Antibody swaps against a heme-degrading domain-containing protein

The target is a heme-degrading domain-containing protein from Elizabethkingia anophelis: MEIINLEQFNNRIAFEIGTKVIDLAKSRNQYIAIEIIRLNHTVFLYVDDTLSMDKNNWLRRKSNVSKQFGRSSLSVKNSLLNSNTTLYEKYGLNENDYTAKGGSIPIFVKEAGMVALITVSGLQDEEDHNIIIEALENYLK

The starting antibody Fv, numbered sequentially along each chain, is: VH: QVQLVESGGGVVQPGRSLRLSCAASGFTFSDYEMHWVRQAPGKGLEWVALIEYLKGDKYYSDSVKGRFTISRDNSKNTLYLQLKSLRPDDTAVYYCVGIEKSPDYEVKEHWGQGTLVTVSS VL: DIQMTQSPSSLSASIGDRVTITCRASRHVEEELNWYQHKPGRAPKLLIYEASSLAAGVPSRFSGSGSGTDFTFTISSLQPEDFATYYCQQSYGHTRAFGGGTKVDIK

Backbone model:
Amino acid sequence: MEIINLEQFNNRIAFEIGTKVIDLAKSRNQYIAIEIIRLNHTVFLYVDDTLSMDKNNWLRRKSNVSKQFGRSSLSVKNSLLNSNTTLYEKYGLNENDYTAKGGSIPIFVKEAGMVALITVSGLQDEEDHNIIIEALENYLK
Amino acid sequence: QVQLVESGGGVVQPGRSLRLSCAASGFTFSDYEMHWVRQAPGKGLEWVALIEYLKGDKYYSDSVKGRFTISRDNSKNTLYLQLKSLRPDDTAVYYCVGIEKSPDYEVKEHWGQGTLVTVSS
Amino acid sequence: DIQMTQSPSSLSASIGDRVTITCRASRHVEEELNWYQHKPGRAPKLLIYEASSLAAGVPSRFSGSGSGTDFTFTISSLQPEDFATYYCQQSYGHTRAFGGGTKVDIK
Repeated sequence: MEIINLEQFNNRIAFEIGTKVIDLAKSRNQYIAIEIIRLNHTVFLYVDDTLSMDKNNWLRRKSNVSKQFGRSSLSVKNSLLNSNTTLYEKYGLNENDYTAKGGSIPIFVKEAGMVALITVSGLQDEEDHNIIIEALENYLK
Repeated sequence: QVQLVESGGGVVQPGRSLRLSCAASGFTFSDYEMHWVRQAPGKGLEWVALIEYLKGDKYYSDSVKGRFTISRDNSKNTLYLQLKSLRPDDTAVYYCVGIEKSPDYEVKEHWGQGTLVTVSS
Repeated sequence: DIQMTQSPSSLSASIGDRVTITCRASRHVEEELNWYQHKPGRAPKLLIYEASSLAAGVPSRFSGSGSGTDFTFTISSLQPEDFATYYCQQSYGHTRAFGGGTKVDIK
């Protein structure tokens, strides 16, 4: 899943999606940090008590990628690896602010475009990506 | 307690094949990314291959790509390395390595004792 | 594959010395650079991951810095148990590569 398409998005929907991701992680005995950001502010943030201090700012650096490219940070990672390059080499995007690792997906609303970014850290990056998708699939049933 | 025990090393002629095994215990093997690393006599460490635990994707160093195949059998808690078309410069101690996939912010690795492969004409 | 150039290849030092080892990647690897300690007869041990993150149980005299292509590993005050060979390893993407190693010997 390269992007999330919703019929609508608001702070209540962000809370509902975010808690579904947290509940799914807990059901698997997994410990995550999750953030949902609208264009200019955070509307949902949770960091499990068991996680070590994040010295690398994974949530912010992953979300900057999905925001920049309008698609999941995992798909950007895969594009760079297939082209045998990096964010810095190809785009001049500095690692202090960006990282092409899975776990961030932009949210689009029809006719409004990109309205938010959902980002997870704490697992392997492909798992960070997949838990968002799995929780969203359960939420939208 | 975590243990990784390699086996299957020996002396072989160039062009021949060999299969290495690594028996794992003391952890949930299916949750571990597994690697092979080798060290030629008097040389440093060289990464050989890895196999992921999610989809089981396999990746190889350029020096062995097309000749070696990494695989795993989660029901037997065993990692394998099939070495084909062996060359004298494949002579090394081969180590089995397991990476514990804890939360993103902490990483642990477990290493076996190694098994010696000698390729000589 | 990404090539890792590690220097020096060996050094002699006394207990209490500050030891600095450098590693350069042939291409940009962000912060995906690890440091290992290897003593004869023992398995290699992860000391530093993601350029600067200290592995669990590793003493604070060990540190790492850098990003992109140039990385530095430092022992602030060398202890008797620190005489070993040290390796950098890049972990960007799907492959790995070790540096050539730095043997730290007693002077």

Every structure and change in binding here comes from prediction, not measurement.

1. The starting design is the first reference. Heavy Tyr105 rests against target Leu51, Asp54 and Trp58 and hydrogen-bonds to Ser121; light Tyr92 contacts target Leu81, Thr85 and Thr86, and light Gly93 grazes Leu81. With heavy Y105F, light Y92H and light G93Y, does the antibody hold on as well as before? No, its predicted hold is far poorer. No reliable pose emerges, so contacts cannot explain why.

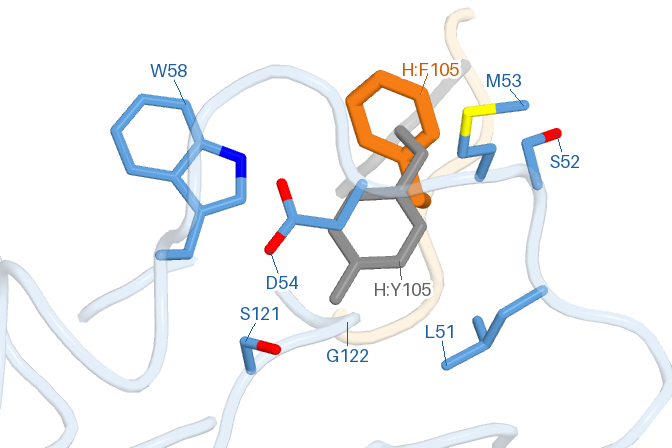
Heavy Y105F is overlaid on the earlier pose, with the old side chain gray, the new one orange, and target residues including Leu51, Trp58 and Ser121 blue. These views use one predicted model apiece and draw its polar contacts as dashes; the description keeps to bonds found in a majority of the models.

2. Heavy Y105I and light G93P replace that same heavy tyrosine and light glycine. Is this a gain, a loss or neutral for binding? A large predicted loss. Light Pro93 settles against target Leu81, but heavy Ile105 keeps only target Leu51. Isoleucine probably cannot replace the ring's reach, though the proline may share the blame.

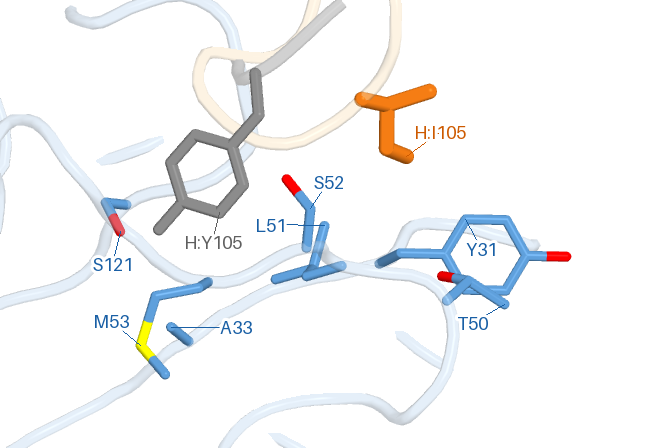
Heavy Y105I is shown with target Tyr31, Leu51 and Ser121.

3. Light Glu30 touches target Glu95 and hydrogen-bonds to Thr99, while light Glu31 lies against target Trp58 and forms salt bridges with Arg61 and Lys101. With light E30Y and E31D, is binding tightened or loosened? Greatly loosened, by the look of the prediction. The pose is uncertain, so it is only a guess that tyrosine crowds the loop or the shorter aspartate misses its partners.

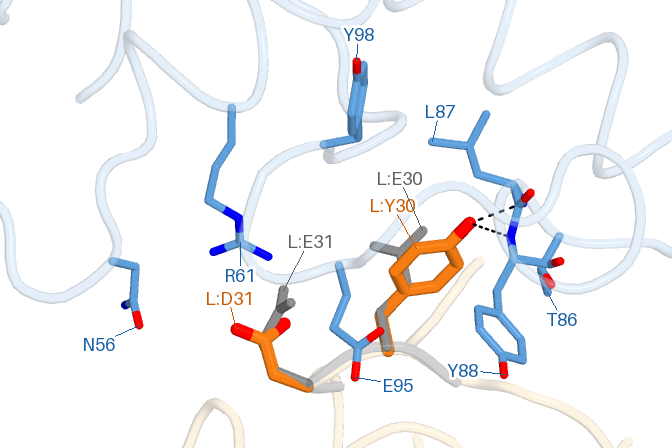
Light E30Y and E31D appear with target Arg61, Tyr88 and Glu95.

4. Heavy Leu54 leans on target Glu126 and Glu127, and heavy Pro103 on target Tyr31. Do heavy L54Y and P103F weaken or strengthen binding? They strengthen predicted binding, and this design becomes the reference. Heavy Tyr54 keeps both glutamates and adds a hydrogen bond to target Asn130. Heavy Phe103 only brushes target Gln124, but heavy Glu52 and Tyr53 gain hydrogen bonds to that residue. The added bonds may explain the gain, though neither swap is isolated.

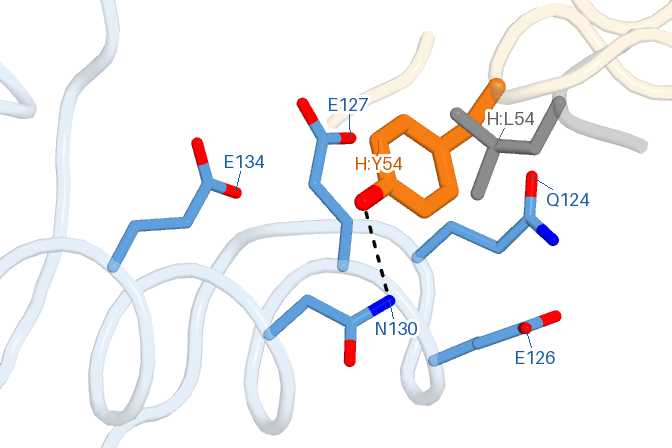
Heavy L54Y is shown with target Glu126, Glu127 and Asn130.

5. Heavy Y54D removes that new ring, and heavy Y105Q removes the one lying among target Ala33, Leu51, Trp58 and Ser121. Do they reduce the hold? Yes, the predicted hold drops sharply. The pose shifts, and heavy Gln105 meets only target Leu51 and the Gly122 backbone. Heavy Asp54 sits near target Glu126, so repulsion between like charges probably compounds the lost packing.

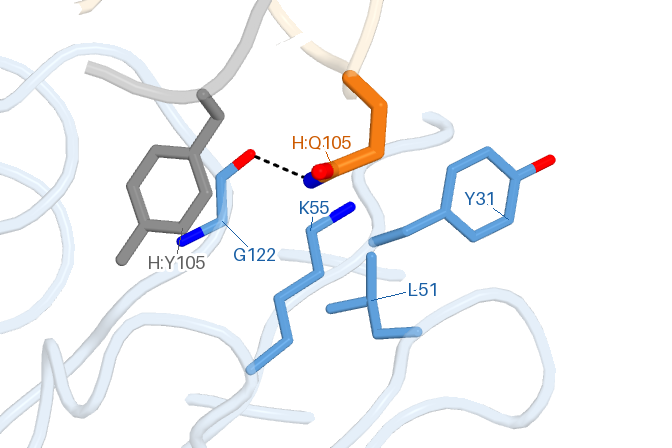
Heavy Y105Q appears with target Tyr31, Leu51 and Gly122, the old binder overlaid on the new pose.

6. Heavy Y54L and Y105S replace the same tyrosines, while light S53R changes a serine that skims target Lys55 and Asn56. Which word fits the binding, stronger or weaker? Weaker, by a wide computed margin. Heavy Leu54 loses target Asn130, and neither heavy Ser105 nor light Arg53 finds a lasting partner. Serine is probably too small to fill the space tyrosine leaves.

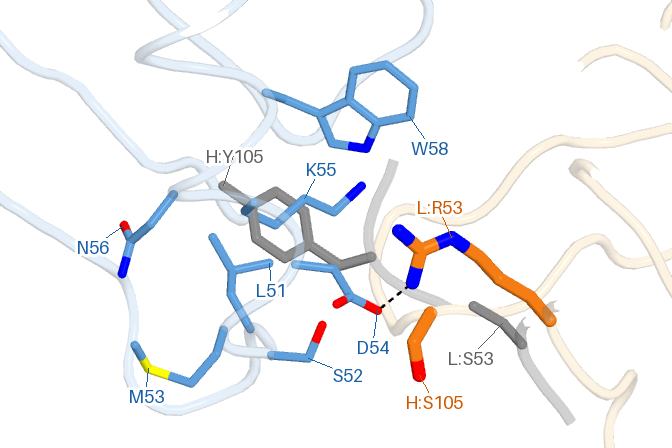
Heavy Y105S and light S53R are shown with target Leu51, Lys55, Asn56 and Trp58.

7. Heavy Tyr53 hydrogen-bonds to target Glu127 and the Gln124 backbone, and heavy Tyr105 still lies by target Trp58. Does a design with heavy Y53T and Y105R hold on as well as the reference? No, it is predicted to hold less well. Heavy Thr53 scarcely reaches target Gln124, and heavy Arg105 only grazes target Tyr31, Leu51 and Gly122. Trading seated rings for glancing contacts is the likely cost.

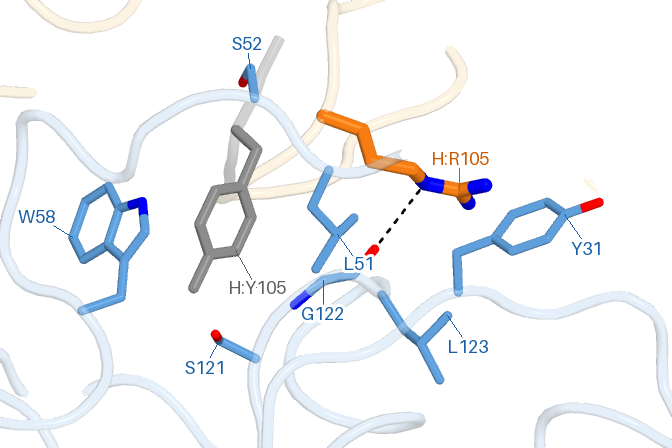
Heavy Y105R appears with target Tyr31, Leu51 and Gly122.

8. In CDR-H3, heavy Glu100 has no stable contact and heavy Ser102 just brushes target Gly122. Are heavy E100Y and S102P a gain, a loss or neutral? A predicted gain, and both join the reference. The pose shifts, setting heavy Tyr100 against target Gln124 and heavy Pro102 against target Leu123. Proline may stiffen the loop, and shedding a negative charge may suit the acidic target stretch from Asp125 to Asp128, but the effects cannot be separated.

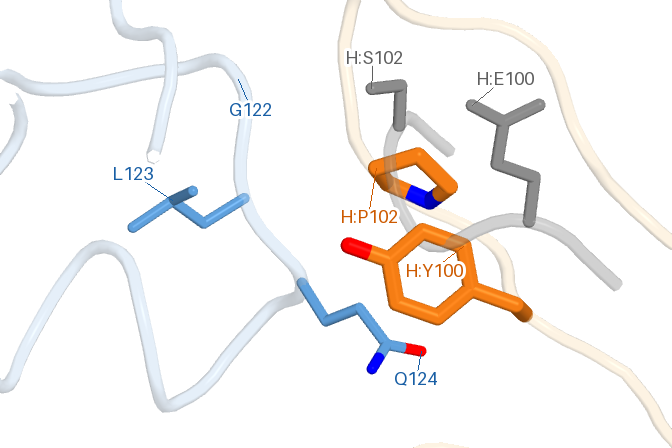
Heavy E100Y and S102P are shown with target Gly122, Leu123 and Gln124.

9. Heavy Phe103 now nestles among target Trp58, Lys62, Lys101, Gln124 and Asp125, while heavy Asp104 touches target Met53 and Trp58 and hydrogen-bonds to Ser52 and Ser121. With heavy F103Q and D104Q, is binding tightened or loosened? Seemingly neither in the prediction, so the reference stays. Heavy Gln103 moves to target Gln30 and Tyr31, and heavy Gln104 engages target Trp58 and Gly122. The new contacts may offset those lost.

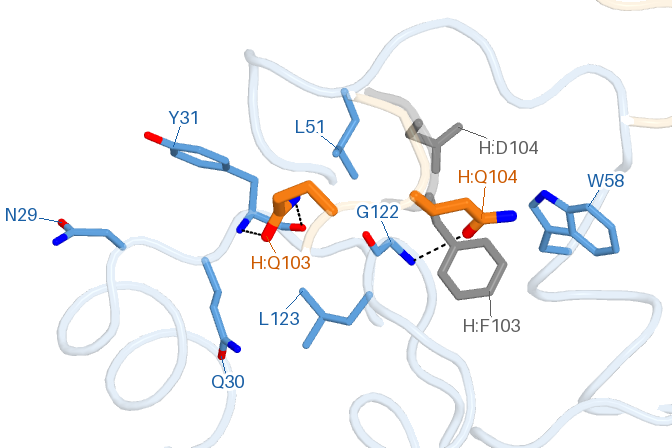
Heavy F103Q and D104Q appear with target Gln30, Tyr31, Trp58 and Gly122, the old binder overlaid on the new pose.

10. Heavy Tyr54 contacts target Glu126 and Asn130, the heavy Lys101 backbone bonds to target Gln124, and light Glu30 touches target Glu95. Do heavy Y54Q, heavy K101I and light E30L weaken or strengthen binding? They greatly weaken predicted binding. The antibody cannot be placed reliably, which leaves the cause open.

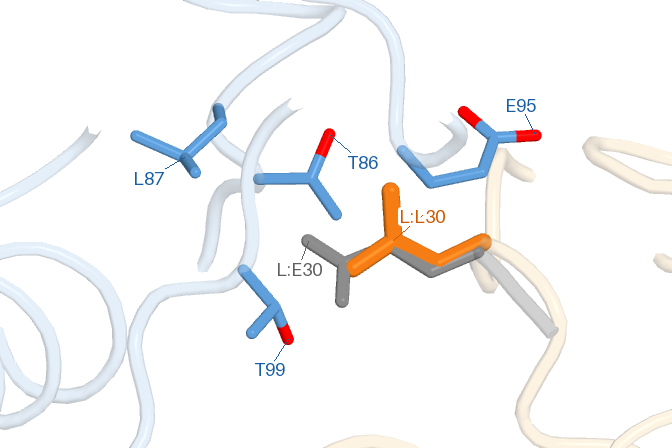
Light E30L is overlaid on the earlier pose with target Thr86, Leu87, Glu95 and Thr99.

11. Light Tyr92 covers target Leu81, Thr85 and Thr86 and hydrogen-bonds to the Thr85 backbone. Does light Y92F, paired with the same heavy Y54Q, reduce the hold? Yes, the computed hold is much reduced. Light Phe92 retains only target Thr86, and heavy Gln54 makes no consistent contact. The missing hydroxyl may have anchored the light-chain ring, but either swap could be responsible.

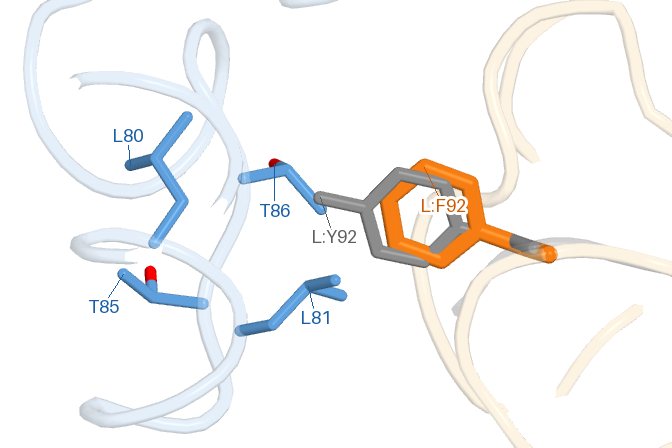
Light Y92F is shown with target Leu81, Thr85 and Thr86.

12. Heavy F103D and D104H again replace the pair lying against target Trp58. Is binding stronger or weaker? Neither; it is predicted to be about equal, and the reference stands. Heavy Asp103 forms a salt bridge with target Lys62 and bonds to the Gly122 and Leu123 backbone, but approaches the like-charged Asp128. Heavy His104 lies against target Leu51, Asp54 and Trp58. These contacts plausibly make up for the lost phenyl ring.

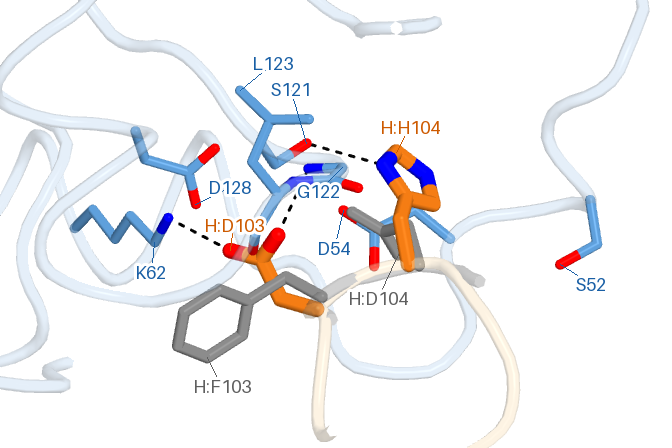
Heavy F103D and D104H appear with target Asp54, Lys62, Ser121 and Asp128.

13. Heavy Tyr53 and Tyr100 both touch target Gln124, as does heavy Phe103 from its place by target Lys62. With heavy Y53F, Y100F and F103Y, does the design hold on as well? No, its modelled hold is poorer. Both new phenylalanines keep their packing, whereas heavy Tyr103 loses target Lys62, Gln124 and the Gly122 backbone bond. Its added hydroxyl may fit badly, though that swap is not tested alone.

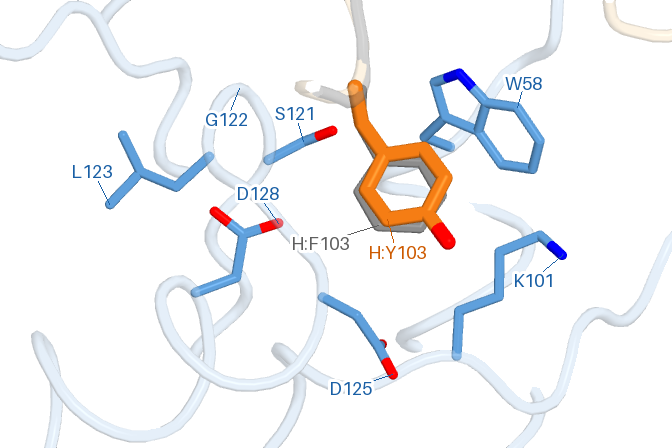
Heavy F103Y is shown with target Trp58, Lys101, Leu123 and Asp125.

14. Heavy Asp31 bonds through its backbone to target Gln124 and sits near Glu127; light Glu30 touches target Glu95. Do heavy D31E and light E30K count as gain, loss or neutral? A large predicted loss. The charge reversal may unsettle CDR-L1, but there is no dependable pose to support an explanation.

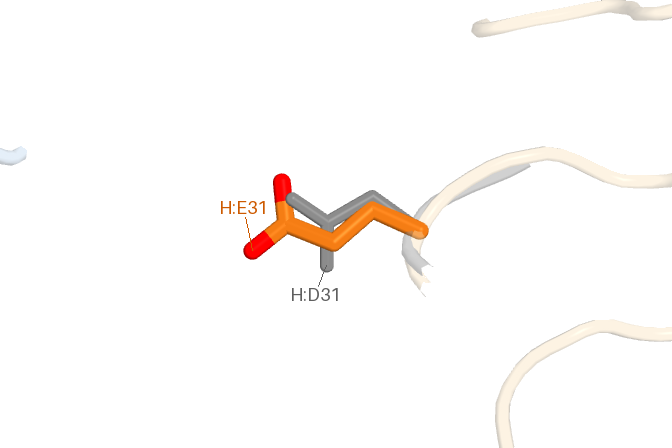
Heavy D31E is overlaid on the earlier pose, with no target residue near enough to draw.

15. Heavy Tyr54 contacts target Glu126 and Asn130, heavy Tyr105 now rests only on target Thr50 and Leu51, and light Glu31 pairs with target Arg61. With heavy Y54L, heavy Y105R and light E31L, is binding tightened or loosened? Tightened, the prediction suggests, making this the reference. Heavy Leu54 keeps target Glu126, and light Leu31 meets target Glu95. Heavy Arg105 stretches along target Tyr31, Thr50, Leu51 and Gly122, hydrogen-bonding to Thr50 and the Tyr31 and Gly122 backbones. Arginine hardly engages in design 7, so the shift in design 8 may be what lets it fit, though no single swap can claim the gain.

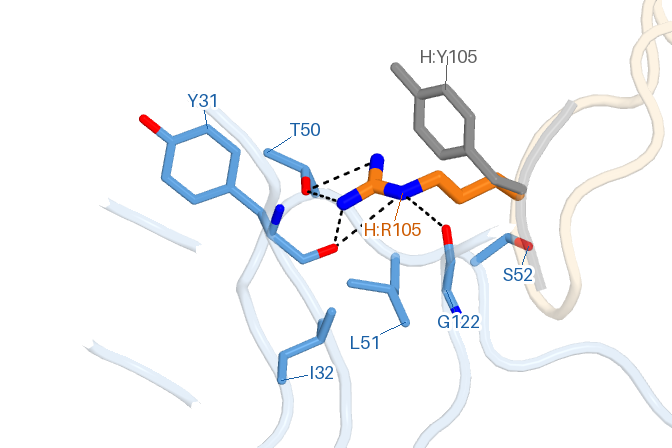
Heavy Y105R appears with target Tyr31, Thr50, Leu51 and Gly122.

Design 15 is the best overall, with far better predicted binding than the start. It carries heavy E100Y, S102P, P103F and Y105R plus light E31L: VH: QVQLVESGGGVVQPGRSLRLSCAASGFTFSDYEMHWVRQAPGKGLEWVALIEYLKGDKYYSDSVKGRFTISRDNSKNTLYLQLKSLRPDDTAVYYCVGIYKPFDREVKEHWGQGTLVTVSS VL: DIQMTQSPSSLSASIGDRVTITCRASRHVELELNWYQHKPGRAPKLLIYEASSLAAGVPSRFSGSGSGTDFTFTISSLQPEDFATYYCQQSYGHTRAFGGGTKVDIK

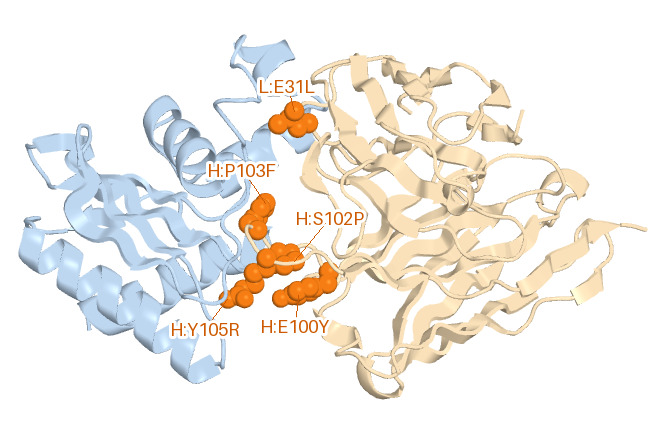
The final complex shows the target in pale blue and the binder in pale orange, with side chains changed from the start as orange spheres.

The predictions favor a CDR-H3 that follows target Ser121 to Gln124 and reaches Trp58. Heavy Tyr100 and Pro102 supply rings for packing, Phe103 adds packing and backbone bonds, and Arg105 offers a long hydrogen-bond donor. Heavy positions 103 and 104 are more forgiving, also accepting paired glutamines or aspartate with histidine. Beside target Glu126 and Glu127, the favored residues are a hydrogen-bonding tyrosine at heavy 53 and leucine or tyrosine at heavy 54, with heavy Lys55 providing an opposite charge. On the light chain, Arg27, His28 and Glu30 engage the target region from Asn84 to Glu95, and Tyr92 bonds to target Thr85. Light Glu32 and Glu50 pair with target Lys101 and Arg61.

The predictions disfavor designs that replace light Glu30, light Tyr92 or heavy Tyr53, put aspartate or glutamine at heavy 54, or shrink heavy 105. Each of these warnings rests on combined swaps, and a residue that fits poorly in one pose may deserve another try when its loop moves.